The target was TsaE from Flavobacteriaceae, a protein involved in making the threonylcarbamoyladenosine modification of tRNA. The site was a patch of loops, flanked by helix and strand, that offered exposed backbone, acidic side chains and several hydrophobic surfaces. The binder was a 121-residue nanobody, numbered here sequentially rather than by an antibody scheme.

Target sequence: MQISYDLSDIEAIADKIVTTVRSNVLLFYGEMGAGKTTLIKAIVKKLGVTDTISSPTFSIVNEYVTGNEQLIYHFDFYRITNQEEALDMGFEEYIFNGDWIFIEWPDNISKFLPNEADIIKIEKQNTNKRVISIN

Starting nanobody: QLQLVESGGGLVQPGGSLRLSCAASGFTFIDFGMAWVRQPHGKGLEYIATIRGKFGKLWYSDSVKGRFTISRDNAKNTLYLQMNSLKPEDTAMYYCARLKVRGGEIELGYKGQGTQVTVSS

Computed backbone of the complex, before any changes:
Amino acid sequence: MQISYDLSDIEAIADKIVTTVRSNVLLFYGEMGAGKTTLIKAIVKKLGVTDTISSPTFSIVNEYVTGNEQLIYHFDFYRITNQEEALDMGFEEYIFNGDWIFIEWPDNISKFLPNEADIIKIEKQNTNKRVISIN
Amino acid sequence: QLQLVESGGGLVQPGGSLRLSCAASGFTFIDFGMAWVRQPHGKGLEYIATIRGKFGKLWYSDSVKGRFTISRDNAKNTLYLQMNSLKPEDTAMYYCARLKVRGGEIELGYKGQGTQVTVSS
Repeated sequence: MQISYDLSDIEAIADKIVTTVRSNVLLFYGEMGAGKTTLIKAIVKKLGVTDTISSPTFSIVNEYVTGNEQLIYHFDFYRITNQEEALDMGFEEYIFNGDWIFIEWPDNISKFLPNEADIIKIEKQNTNKRVISIN
Repeated sequence: QLQLVESGGGLVQPGGSLRLSCAASGFTFIDFGMAWVRQPHGKGLEYIATIRGKFGKLWYSDSVKGRFTISRDNAKNTLYLQMNSLKPEDTAMYYCARLKVRGGEIELGYKGQGTQVTVSS
């Protein structure tokens, strides 16, 4: 599925993603500046986040709790240089425990990615326009 | 008012089966992770099965894996536990519970009154 959107439409796109995906693990692909983080934040807001949990152990993961006691993990693997760092942080435990898992730069940990995941690709068209592909 | 009401317990012979039900009310059932926990007489609570998330992610303790099946019917606001190949060690009070998150950990939230399961030799 492919959709063109403007940044002003990001809430509608977040809603579409939540209703369309078939797994709780979403892999976000796109170049730096494509808008992956901005879209993930819109999705987290759509899911009803009420609390951001401090995770002082690992700076590459952000933890959120929704008003309905769902646990959200947002990983940004941009700076990871050795995939075994994901093992050391207990990445598989996060995948098991999270109700929603959003991963930026998933190729940097390709050996640890679950087989069942939704693939989201974002391409920048111009300053305010994006094209998103879902699977 | 939040309620979880368990039923379906009883006396059964080893090797037998039971199906437990938990009727949920007072909250949006589909939005919450749910668990079955048990408490043998004079012992602490043991998690036995959970079902979480939009896609129904399952977990089972090693003591029941392959014998018990957790499921839910969101249209009926009901949680189930199918218990097969019952053993005397499965004798306990069985509770339905709603899961919560505290400090980034998944914990037991509201718990029902329980239903007794007795497996006698």

Every structure and binding outcome described here was predicted, and none was measured.

Introducing F32Y into the nanobody gave an improvement in predicted binding. The tyrosine lay against target N68 and E69, as the phenylalanine had, while binder D31 now made its hydrogen bond to N68 through its backbone. A hydroxyl-bearing ring may have suited this polar loop better. This mutant became the working design.

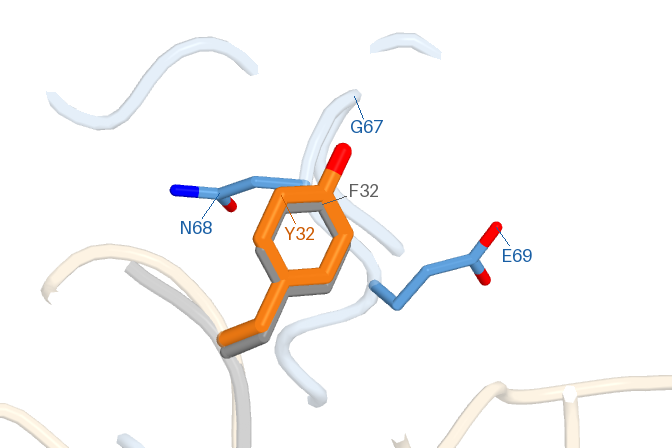
F32Y beside target G67, N68 and E69, with the old side chain in gray, the new one in orange and target residues in blue. Only one of the repeated predictions is pictured each time, with dashes for its possible hydrogen bonds; the description keeps to bonds found in a majority of the models.

The D31Q substitution sharply reduced predicted affinity. The aspartate had rested against target N68, and the glutamine mutant could not be placed reliably. Glutamine could in principle have kept the backbone hydrogen bond, so I suspected that the short reach or the charge of aspartate mattered.

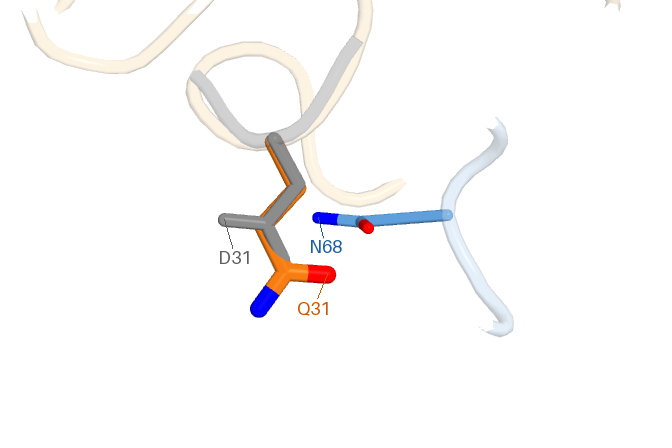
D31Q with target N68.

After G53H/W59F, the binder showed a loss in computed affinity relative to the working design. Binder G53 had only grazed target Q70 and D99, while W59 had leaned on target F96. The mutant's placement was uncertain. Histidine may have crowded the interface, or the smaller ring may have covered F96 less well, but the two effects could not be separated.

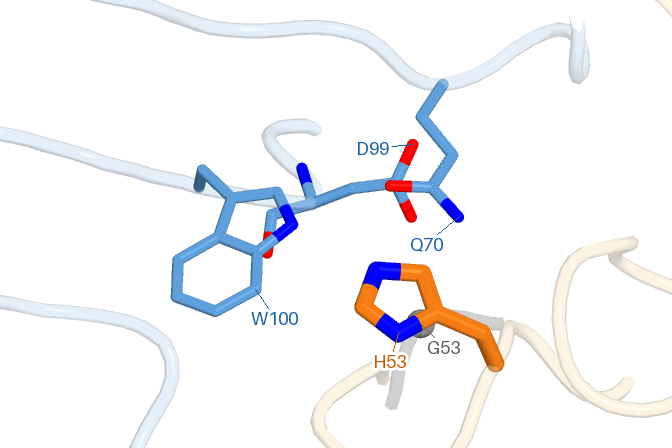
G53H near target Q70, D99 and W100.

Under K54F, modelled affinity moved downward. The lysine had done two jobs, lying against target W100 and hydrogen bonding to the backbone of target V18. No dependable geometry emerged for phenylalanine, but its side chain cannot donate that bond, which plausibly accounted for the loss.

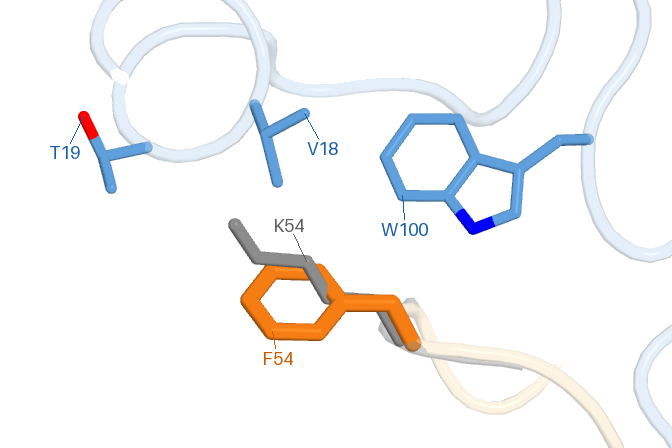
K54F with target V18, T19 and W100.

For R52N, the verdict was diminished predicted affinity. The arginine had formed a salt bridge with target D99 and a hydrogen bond to the backbone of target N97. The model left the asparagine's position unresolved, though a short, neutral amide would forfeit the charge pair and probably fall short of that backbone.

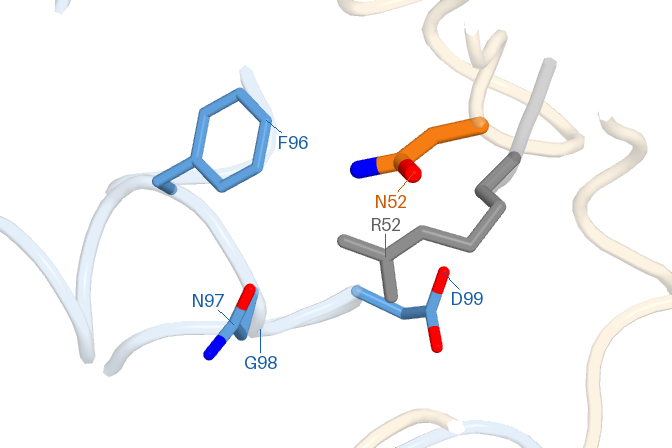
R52N alongside target F96, N97, G98 and D99.

Introducing K100H brought a steep decline in predicted binding. Binder K100 had lain against target E69 without a modelled salt bridge, and the mutant found no convincing binding mode. My inference was that a long, flexible, positive side chain suited this acidic neighbor better than a compact, mostly neutral ring.

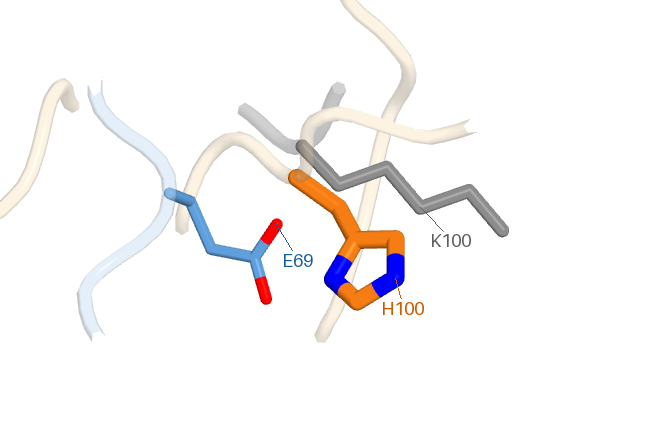
K100H next to target E69.

The I106Q substitution lowered computed affinity for the target. The isoleucine had been in contact with target L71, and the glutamine's contacts could not be read with confidence. A polar amide was probably a poorer partner for the leucine.

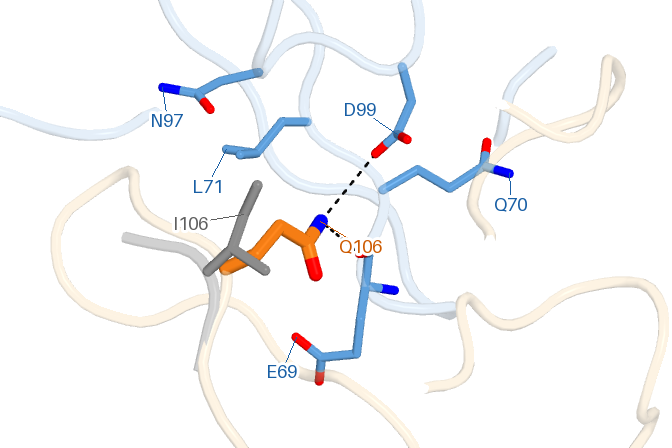
I106Q with target E69, Q70, L71, N97 and D99.

After L108V, the binder showed a gain in predicted affinity over the working design. Neither leucine nor valine made a consistent contact with the target, so the interface offered no explanation. The working design now carried F32Y/L108V.

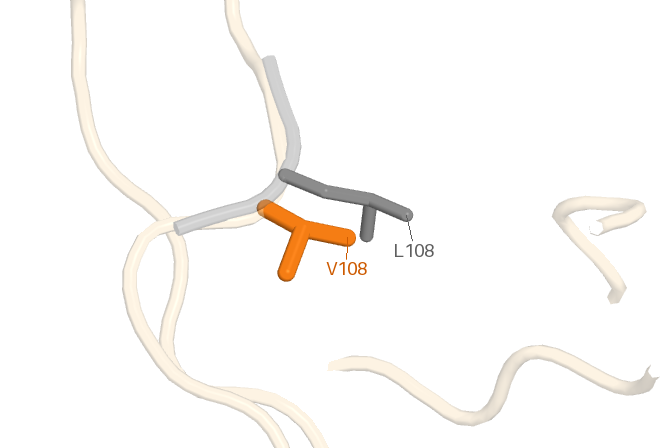
L108V, with no target residue close enough to be drawn.

Under R52L/L99D, expected affinity fell a long way. In the working design, R52 touched target N97, hydrogen bonded to the backbone of F96 and N97, and paired with target D99. Binder L99 only brushed target E69. The mutant had no trustworthy pose, but leucine could not have made the arginine's polar bonds, and the new aspartate may have been repelled by E69. Either mutation could have contributed.

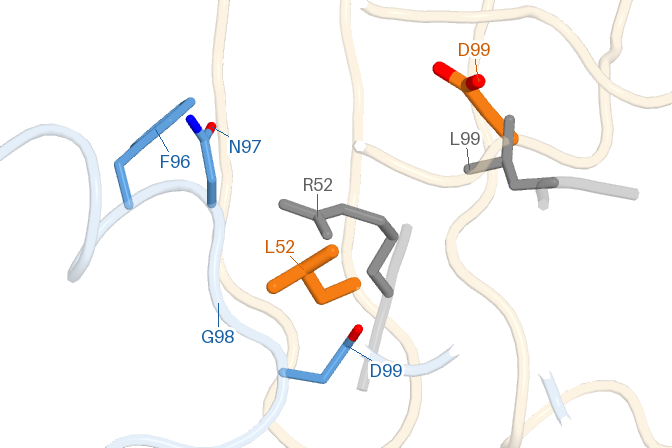
R52L/L99D with target F96, N97, G98 and D99.

The result for Y32R/G53K was greatly diminished predicted affinity. Binder Y32 had covered target N68 and E69, and G53 had sat at the fringe of target Q70 and D99. Neither replacement could be located with confidence. Positive charge near acidic residues was apparently not enough, perhaps because the ring was lost or because position 53 had little room.

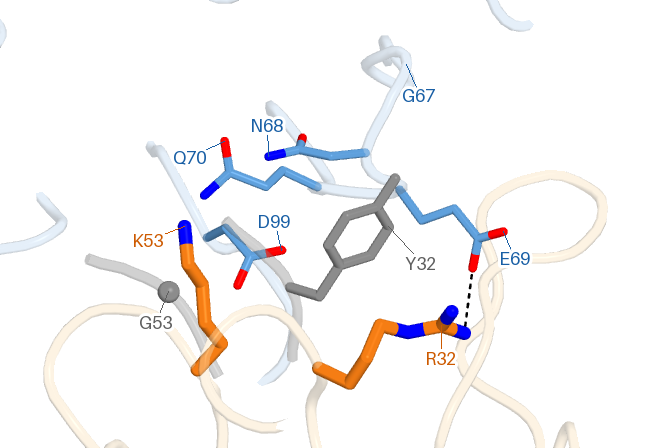
Y32R/G53K near target G67, N68, E69, Q70 and D99.

Introducing V101F produced a large decline in modelled binding. The valine had nestled against target V65, E69 and L71, with its backbone hydrogen bonded to E69. The mutant did not settle into a reliable arrangement. Phenylalanine is also hydrophobic, so size and shape were the likely problem, with the ring perhaps forcing the backbone away from its partner.

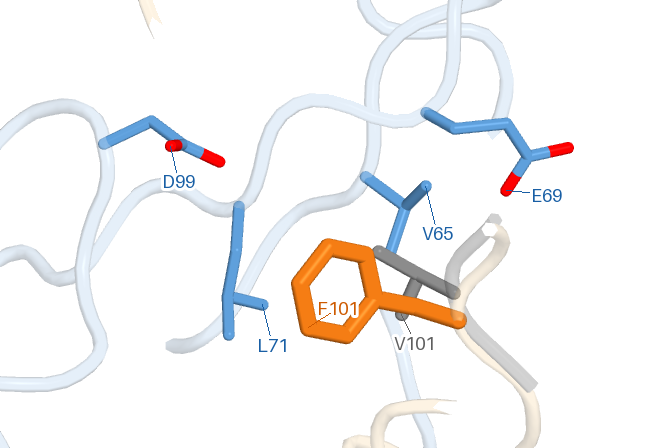
V101F among target V65, E69, L71 and D99.

The D31L/I106V pair severely reduced predicted affinity. Binder D31 had contacted and hydrogen bonded to target N68, whereas I106 by now made only glancing contact with target L71. The new contacts were uncertain. The loss echoed D31Q, although shortening residue 106 could also have played a part.

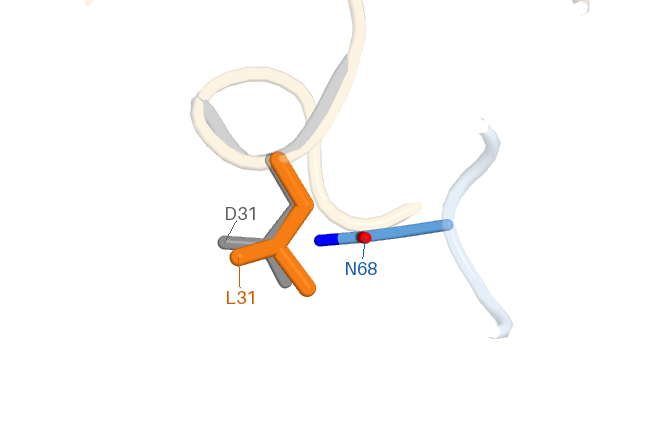
D31L beside target N68, with the mutant laid onto the earlier design's pose.

After K57I/K100N, the binder showed a heavy loss in computed affinity relative to the working design. K57 had hydrogen bonded to the backbone of target I95, F96 and G98, and isoleucine gave up those bonds to lie against target N24. Binder N100 still touched target E69, as the lysine had. The lost bonds were a tempting explanation, but K100H had already shown position 100 to be sensitive, so I could not blame K57I alone.

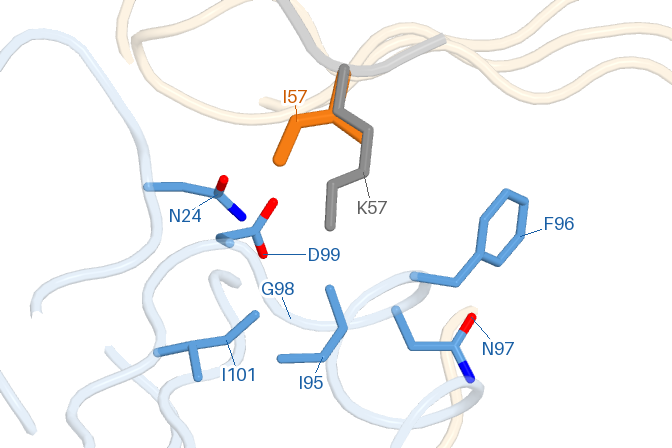
K57I with target N24 and the stretch from I95 to D99.

Under K100R, predicted affinity hardly moved. Arginine kept the contact with target E69, and binder R102 gained a salt bridge to the same glutamate without any clear net benefit. This fitted the idea that position 100 preferred a long, positive side chain. The working design kept its lysine.

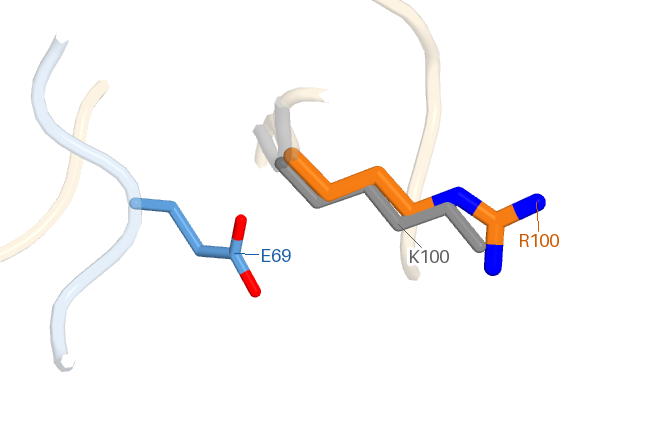
K100R next to target E69.

For F55M, the prediction was much weaker affinity than the working design's. The phenylalanine had spread across the target loop of V21, R22, S23 and N24, and the methionine mutant could not be positioned with any assurance. A flexible chain probably could not replace the broad, rigid face of the ring.

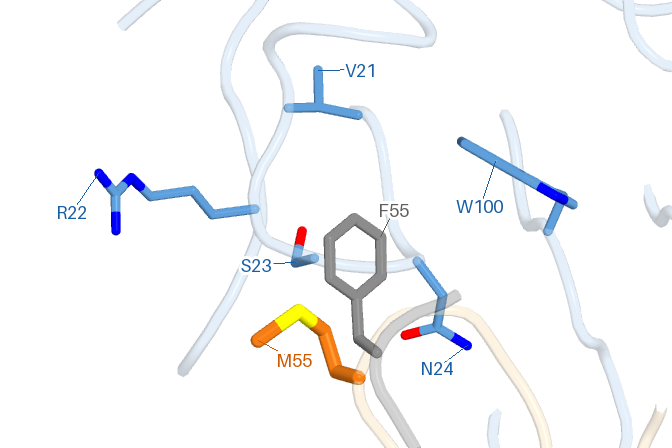
F55M with target V21, R22, S23, N24 and W100.

Introducing E105Q/I106M gave an improvement in predicted binding. Methionine settled against target L71, which isoleucine had only skimmed, while binder residue 105 made no persistent target contact before or after. The longer hydrophobic side chain may have helped, as may the removal of a negative charge from a binder facing acidic residues, but neither mutation was tested alone. Both were carried forward.

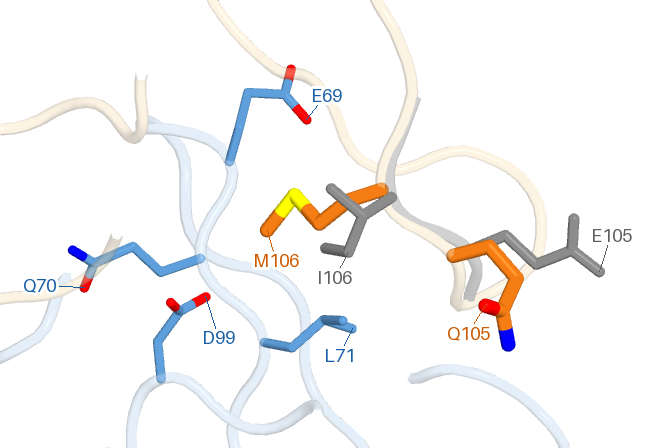
E105Q/I106M near target E69, Q70, L71 and D99.

The best design of the series was F32Y/E105Q/I106M/L108V. Its predicted binding was far better than that of the starting nanobody, although confidence in the modelled interface was only moderate.

Final nanobody: QLQLVESGGGLVQPGGSLRLSCAASGFTFIDYGMAWVRQPHGKGLEYIATIRGKFGKLWYSDSVKGRFTISRDNAKNTLYLQMNSLKPEDTAMYYCARLKVRGGQMEVGYKGQGTQVTVSS

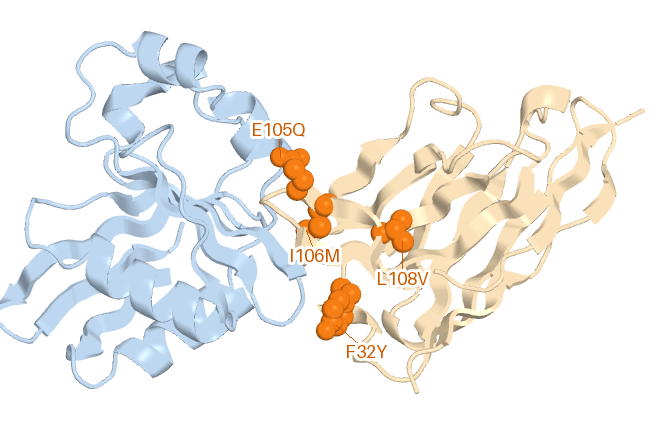
The whole final complex, with the target in pale blue, the binder in pale orange and the side chains that differ from the start as orange spheres.

Taken together, the predictions favored a binder that reached this target's exposed backbone and acidic groups with long, positive side chains. These were R52 for target N97 and D99, K54 for target V18 and W100, and lysine or arginine at 100 for target E69. K57, bonded to the target backbone at I95, F96 and G98, probably belonged with them, though it was never mutated alone. Around target N68, the preferred binder residues were aspartate at 31 and tyrosine at 32.

The hydrophobic contacts appeared to depend on shape. The models favored a ring at binder position 55 against the target's V21 to N24 loop, a compact valine at 101 beside target V65 and L71, and a nonpolar residue at 106 able to reach L71. The best design also kept W59 on target F96 and glycine at 53, both varied only in double mutants, and carried Q105 and V108 outside the steady contacts. The predictions argued against shortening or neutralizing the basic side chains, replacing D31 or the ring at 55, putting a polar residue at 106, and adding bulk at 101 or, less certainly, at 53.